# Side-chain substitutions in a minibinder against a DUF1878 protein

The target is a DUF1878 domain-containing protein from Bacillota.

Target sequence: MRHFDELDKRLDYIEFRQELLFENTDLTRLLFEYEIDRKQYKKIMDLMEAYRKKLDNKESVNHGTFETEMFRIVPECHEDYHMCEYIARAFMDEHRWEEVFPALYGDMPKYKFLKSENG

Starting minibinder: MFRDRLRSLRAAIAFAEATEERYAEGEEGEEVRREARQVRRLASAAYDRLELFVEGVDPRDPEARRFGRRLERAARSLLALVLRLLRRALRRV

A model of the two together, with the target as the first chain:
Amino acid sequence: MRHFDELDKRLDYIEFRQELLFENTDLTRLLFEYEIDRKQYKKIMDLMEAYRKKLDNKESVNHGTFETEMFRIVPECHEDYHMCEYIARAFMDEHRWEEVFPALYGDMPKYKFLKSENG
Amino acid sequence: MFRDRLRSLRAAIAFAEATEERYAEGEEGEEVRREARQVRRLASAAYDRLELFVEGVDPRDPEARRFGRRLERAARSLLALVLRLLRRALRRV
């Protein structure tokens, strides 16, 4: 006898992926390609909000801690640092939590163009 | 009803594959090619789930009927994505 609760969960996943393709943004394409589900996406958004609050409170942040949290949310992508970087960048490009990416990655040489002007 | 949907999904997969092949090279068609690949991957997954449901379930079971209606709705939504892909491919011309 088949267990319909498990089948419903699998269909929820398919439905979410349909939503991603209908929306068709840089972010939703990343979510689709990394096979991130609805629950993981909600946790990623909660993480972005938590980092926004850290920045609002003038707390120091670093990408290493952020990436560790991302890997806990999406363990299938453990040590895929590009996944973390690309998702945070995509949020910035959509003007969602846009201050978080520069705070995490702005000191890296390839992203120095995002730093505040100081010379 | 479900067998008609299986036929439609198989056709959608074939269309997406043909679109992927038609735009296999060149940067001009890259967005169409990417969308076609994504639609193919999702349509294949939906087809597999619908096929397994059709083969493995007692149609008189009320829970099977509920799930079947939900799965049919998801399949129709996927076919809407195929129609969007078709329109995008035609507008490039």
């Amino acid at each position: 006898m088949r267990h319909f609760d498990e089948l419903d969960k699998r269909l929820d996943y398919i439905e979410f992926r349909q939503e991603l393709l209908f929306e068709n943004t840089d972010l939703t394409r990343l979510l689709f390609e990394y096979e991130i589900d609805r629950k993981q996406y909600k946790k990623i958004m909660d993480l972005m909000e938590a980092y926004r609050k850290k920045l609002d409170n003038k707390e120091s942040v670093n990408h290493g801690t952020f990436e560790t949290e991302m890997f806990r949310i999406v363990p299938e992508c453990h040590e895929d640092y590009h996944m973390c970087e690309y998702i945070a960048r995509a949020f910035m490009d959509e003007h969602r939590w846009e201050e978080v990416f520069p705070a995490l990655y702005g000191d890296m040489p390839k992203y120095k163009f995002l730093k505040s002007e100081n010379g | 009803m479900f067998r008609d949907r299986l036929r439609s999904l198989r056709a959608a997969i074939a269309f997406a594959e043909a679109t992927e092949e038609r735009y296999a090279e060149g940067e001009e068609g890259e967005e169409v090619r990417r969308e076609a690949r994504q639609v193919r991957r999702l349509a294949s997954a939906a087809y597999d789930r619908l096929e397994l449901f059709v083969e493995g379930v007692d149609p008189r079971d009320p829970e099977a009927r509920r799930f079947g209606r939900r799965l049919e709705r998801a399949a129709r939504s996927l076919l809407a994505l195929v129609l969007r892909l078709l329109r995008r491919a035609l507008r490039r011309v």

Every binding effect and structure described here is a computational prediction, not a measurement.

## Along the target's helix, from F4 to F22

The starting design is the first template, meaning the best design so far, on which each candidate is built and against which it is judged. The first candidate carries E63I, in the binder's third helix, where the glutamate lies against target F4. The predicted effect is negative, and the model cannot place the variant reliably. Isoleucine might seem a natural partner for a phenyl ring, but its branched β-carbon may suit this helix less well.

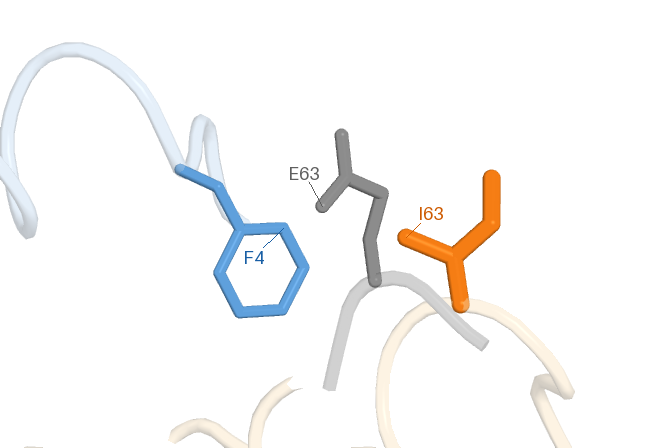
E63I beside target F4, overlaid on the template's pose, with the old side chain gray, the new one orange and the target blue. Dashes in these pictures mark polar contacts in a single prediction; the description keeps to bonds found in a majority of the models.

L42I alters a leucine in the binder's second helix that rests on target I14, R17 and Q18. Predicted binding is reduced, with no dependable docking arrangement. The two residues are isomers, so shape is a likelier cause than hydrophobicity.

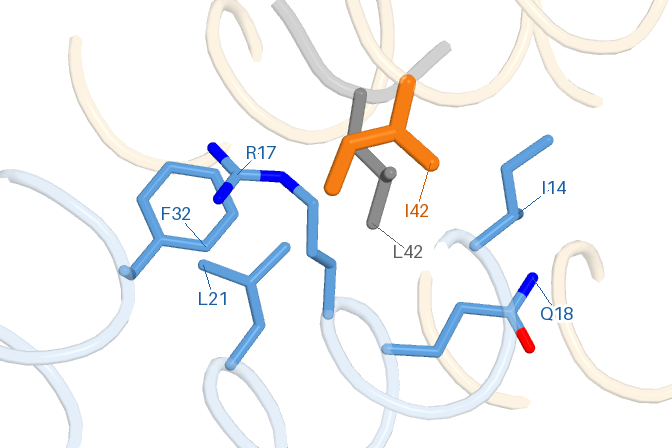
L42I with target I14, R17, Q18, L21 and F32.

Back in the third helix, L81S replaces a leucine nestled against target Q18, L21 and F22. The calculation disfavors it and leaves the binder's position uncertain. Serine probably lacks the nonpolar reach to cover this patch.

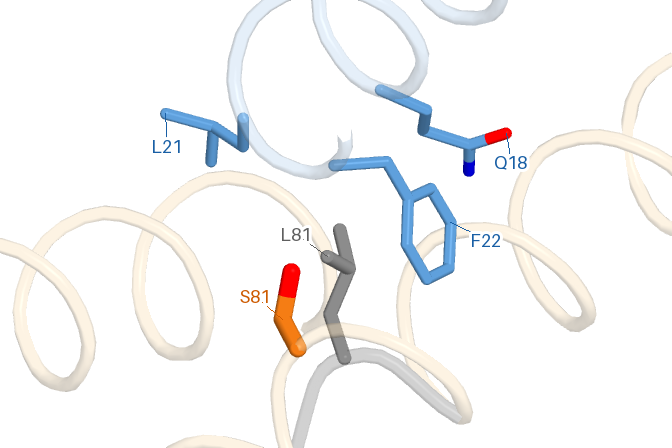
L81S overlaid on the template's pose, with target Q18, L21 and F22.

L42M returns to the leucine that meets target I14, R17 and Q18. It is predicted to impair binding, and no convincing complex emerges. Flexible methionine fails to stand in for leucine just as isoleucine does, which suggests that the site prefers leucine's particular branching.

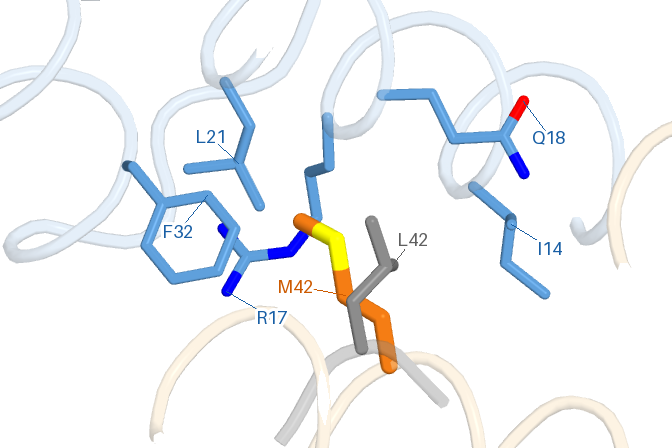
L42M superimposed on the template's pose, with target I14, R17, Q18, L21 and F32.

L81P puts proline in place of the leucine covering target Q18, L21 and F22. By the model, this candidate is less likely to bind, and its placement is unresolved. Proline gives up leucine's reach and, having no amide hydrogen, may also distort the helix.

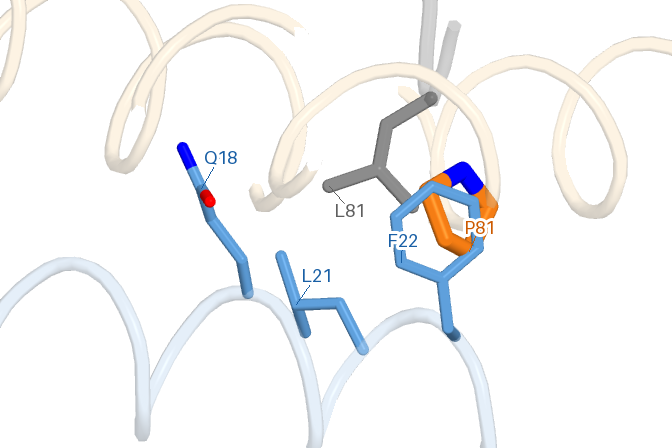
L81P laid onto the template's pose, beside target Q18, L21 and F22.

## The acidic patches and the surface around L21

R70Y changes a third-helix arginine that forms salt bridges with target D8, D12 and E15 while lying across L11. The predicted effect is negative, with no trustworthy bound structure. Tyrosine could plausibly cover the leucine, but it offers no positive charge to the surrounding carboxylates.

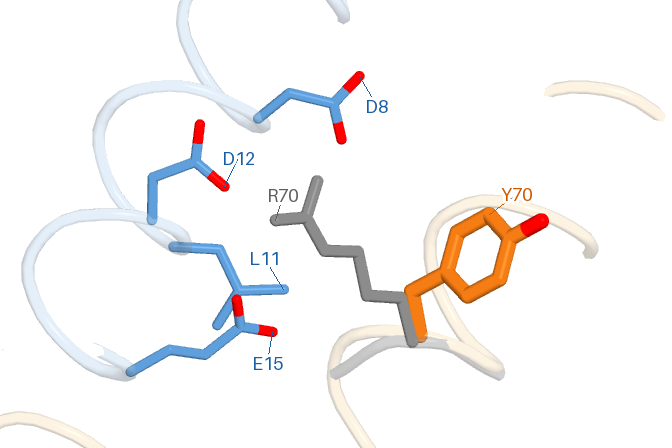
R70Y overlaid on the template's pose, with target D8, L11, D12 and E15.

R37K swaps one basic residue for another at a second-helix position that has no persistent contact with the target. Predicted binding is reduced, and the model settles on no clear binding mode. The template's contacts do not explain this result.

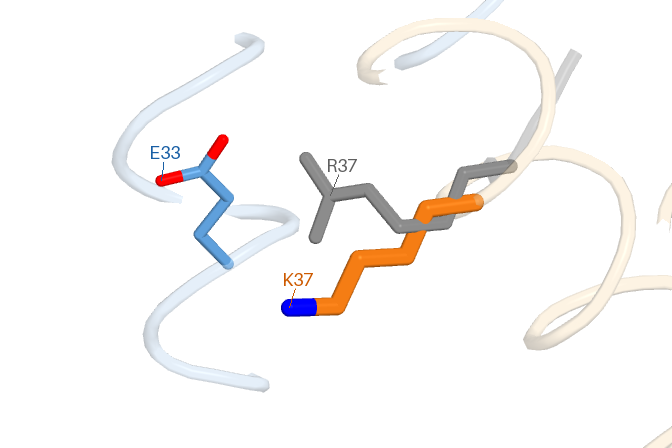
R37K near target E33.

L81V tries valine where the binder's leucine touches target Q18, L21 and F22. It is disfavored by the calculation, again without a reliable placement. Since serine, proline and valine all fall short, the position seems to need leucine's length as well as its nonpolar character.

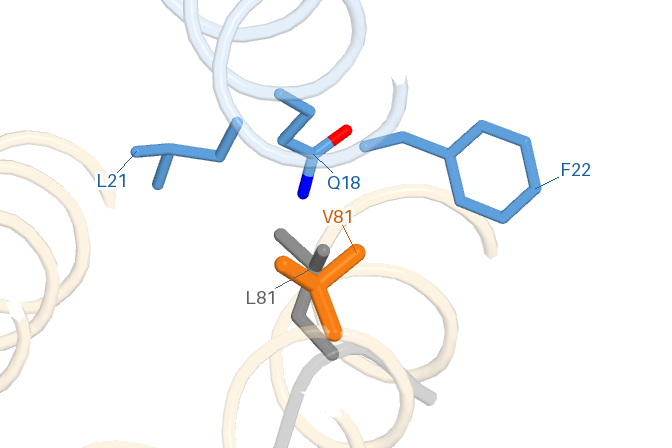
L81V with target Q18, L21 and F22.

Q38F replaces a second-helix glutamine that touches target L21 and F32 and hydrogen-bonds to E33. Predicted binding is improved. The ring lies against target L21, R29, F32 and E33. Elsewhere, binder L42 reaches target F32, and binder R49 meets target Y13 while its charge no longer sits close to that of target R10. Burying a ring among hydrophobic residues and the aliphatic stems of charged ones probably outweighs the lost hydrogen bond. This candidate becomes the template.

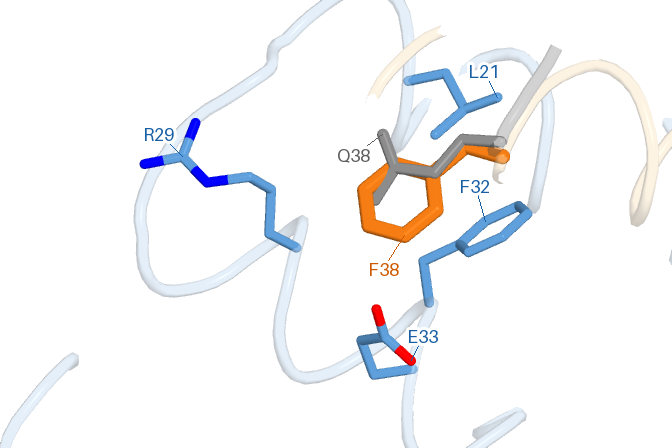
Q38F among target L21, R29, F32 and E33.

## Behind the binding face, and opposite Q18 and F32

T19I falls in the binder's first helix, where the threonine makes no lasting contact with the target. The predicted effect is strongly negative, and the complex is no longer well defined. No interface contact accounts for this, though a change in how the binder's own helices fit together is one possibility.

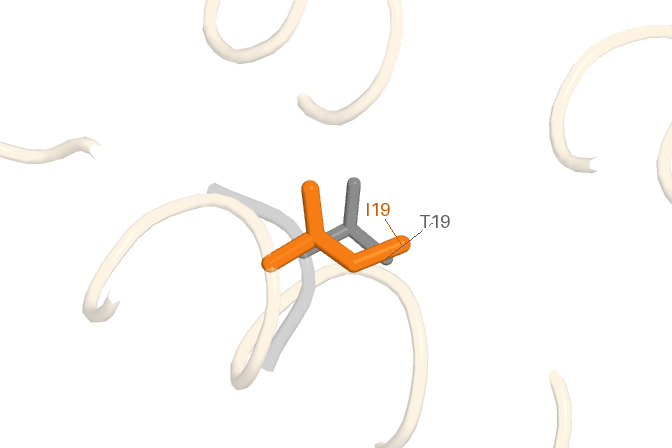
T19I overlaid on the template's pose, with no target residue near enough to draw.

A74M lengthens a third-helix alanine that touches target L11 and hydrogen-bonds through its backbone to target Q18. Predicted binding is greatly reduced, with no credible docked arrangement. The backbone contact implies that the helices approach closely here, probably leaving too little room for methionine.

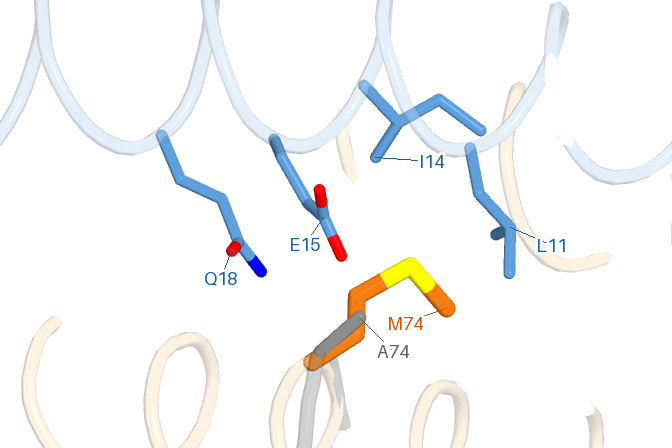
A74M with target L11, I14, E15 and Q18.

F38R exchanges the ring lying among target L21, R29, F32 and E33 for arginine. The calculation strongly disfavors it and cannot position the binder with any certainty. Arginine could in principle pair with target E33, but it would sacrifice the aromatic packing and bring positive charge near target R29. Both polar residues seen at this position rank below phenylalanine, which points to a mainly hydrophobic site.

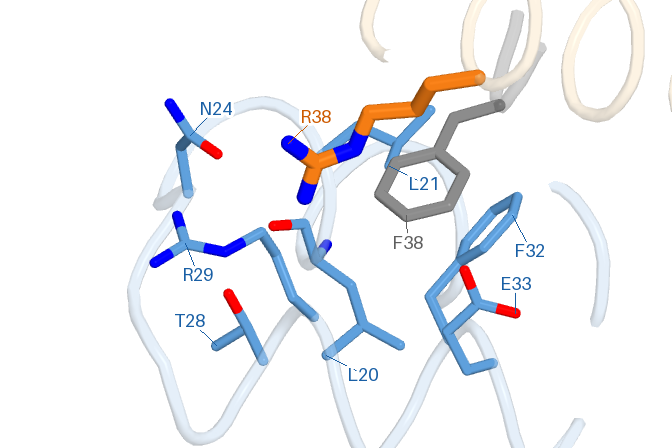
F38R laid onto the template's pose, with target residues including L21, R29, F32 and E33.

## The L7–L11–I14 stripe and the edges of the interface

R49L replaces a second-helix arginine that leans on target R10 and Y13. It is predicted to improve binding by a large margin. The leucine settles against target L7, R10, L11 and I14. Binder A45 takes over from A46 against target I14, while binder L42 loses touch with target F32 and binder F53 with target L7.

Leucine probably helps both by covering a hydrophobic stripe on successive turns of the target's helix and by removing a positive charge beside target R10, although this substitution cannot separate those effects. The template now carries Q38F/R49L.

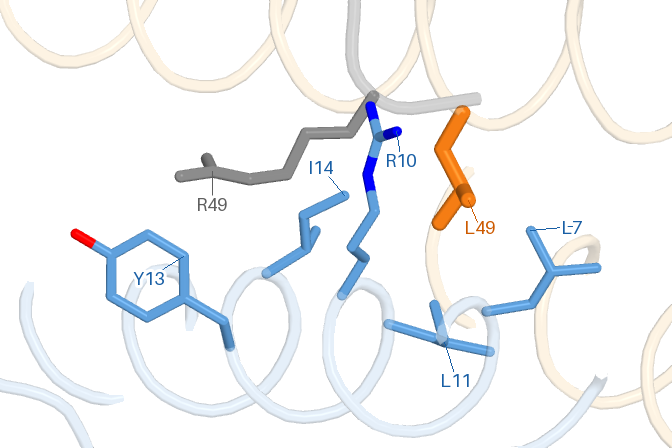
R49L with target L7, R10, L11, Y13 and I14.

A75Y puts a large ring on the third helix, where the alanine has no consistent target contact. The predicted effect is positive. The tyrosine makes no steady contact either, but binder S77 now meets target F22, and binder L71 leaves target L11. Any benefit appears indirect, perhaps a small adjustment in how the helix sits. The substitution is kept, making the template Q38F/R49L/A75Y.

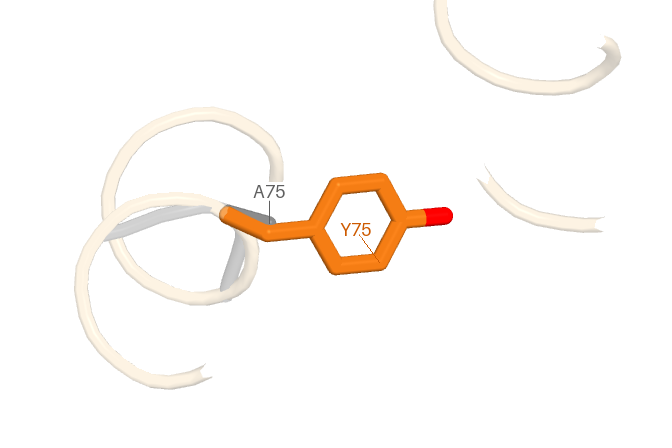
A75Y, with no target residue close enough to be shown.

R41Y alters a second-helix arginine that rests on target F32 and forms a salt bridge with E33. Predicted binding is essentially unchanged. Tyrosine keeps the F32 contact and loses the salt bridge, while binder L42 gains contact with target L21 and F32. The added packing may roughly offset the lost charge pair. The template retains R41.

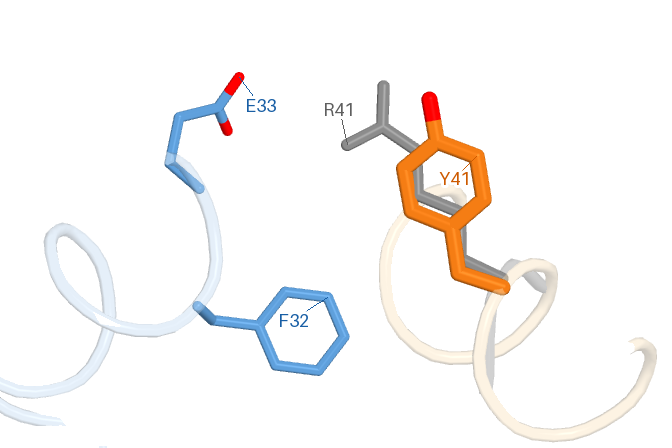
R41Y beside target F32 and E33.

L49Y enlarges the leucine seated on target L7, R10, L11 and I14. By the model, this candidate is less likely to bind. Tyrosine touches the same residues and adds a hydrogen bond to the backbone of target L7, but the salt bridges from binder R66 to target D8 and from binder R70 to target D12 disappear. The bulkier ring may shift the third helix relative to the acidic patch, costing more than the new bond provides. Leucine stays.

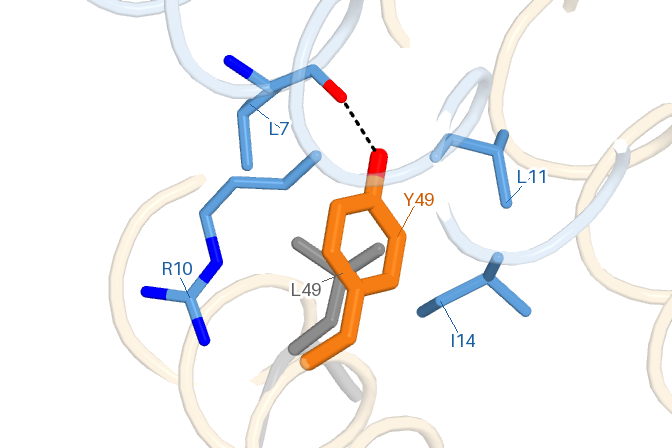
L49Y with target L7, R10, L11 and I14.

F67I trims a third-helix phenylalanine that contacts target F4, L7, D8 and L11. The predicted effect is about neutral. Isoleucine still reaches F4, L7 and L11, though not D8, and binder L52 and L71 pick up contacts with target L7 and L11, respectively. Neighboring leucines seem able to compensate for the smaller side chain. The template keeps F67.

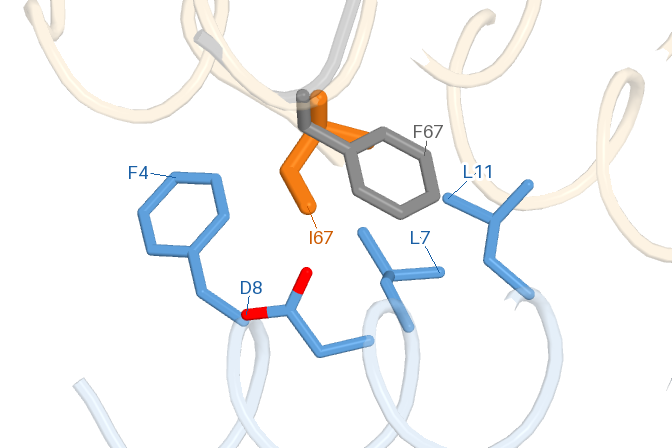
F67I with target F4, L7, D8 and L11.

## The interface as a whole

The highest-ranked design is Q38F/R49L/A75Y. Its predicted binding is greatly improved over the start, and its interface is modelled with confidence.

Final sequence: MFRDRLRSLRAAIAFAEATEERYAEGEEGEEVRREARFVRRLASAAYDLLELFVEGVDPRDPEARRFGRRLERAYRSLLALVLRLLRRALRRV

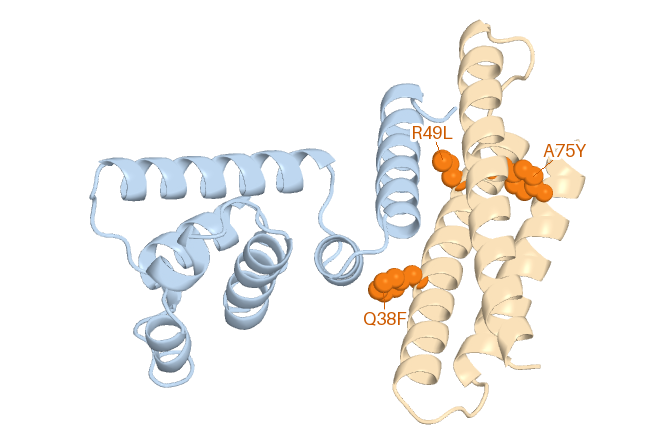
The final complex, with the target pale blue, the binder pale orange and the side chains of Q38F/R49L/A75Y as orange spheres.

The predictions favor a binder whose second and third helices cover the target's hydrophobic surface from F4 to F32 with side chains of well-matched size. Leucine at binder position 49, on the target's L7–L11–I14 stripe, brings the largest predicted gain and is preferred to both arginine and tyrosine. Phenylalanine is favored at 38, against target L21 and F32. Binder positions 42 and 81 do best with leucine among the residues tried, whereas 67 accepts either phenylalanine or isoleucine. Tyrosine at 75 is also favored, apparently indirectly.

Around this core, the calculation prefers arginine at binder position 70, facing target D8, D12 and E15, with binder R66 also pairing with D8. Binder R37 and R41 both form salt bridges with target E33 in the final model. That may bear on the earlier preference for arginine over lysine at 37, although 41 tolerates tyrosine.

On the binder, the predictions argue against positive charge at 38 or 49, near the target's own arginines, and against shortening 81, reshaping 42 or removing the charge at 70. They also strongly disfavor methionine's bulk at 74, where alanine appears to let the helices lie close, and isoleucine at 19, even though that position sits away from the target.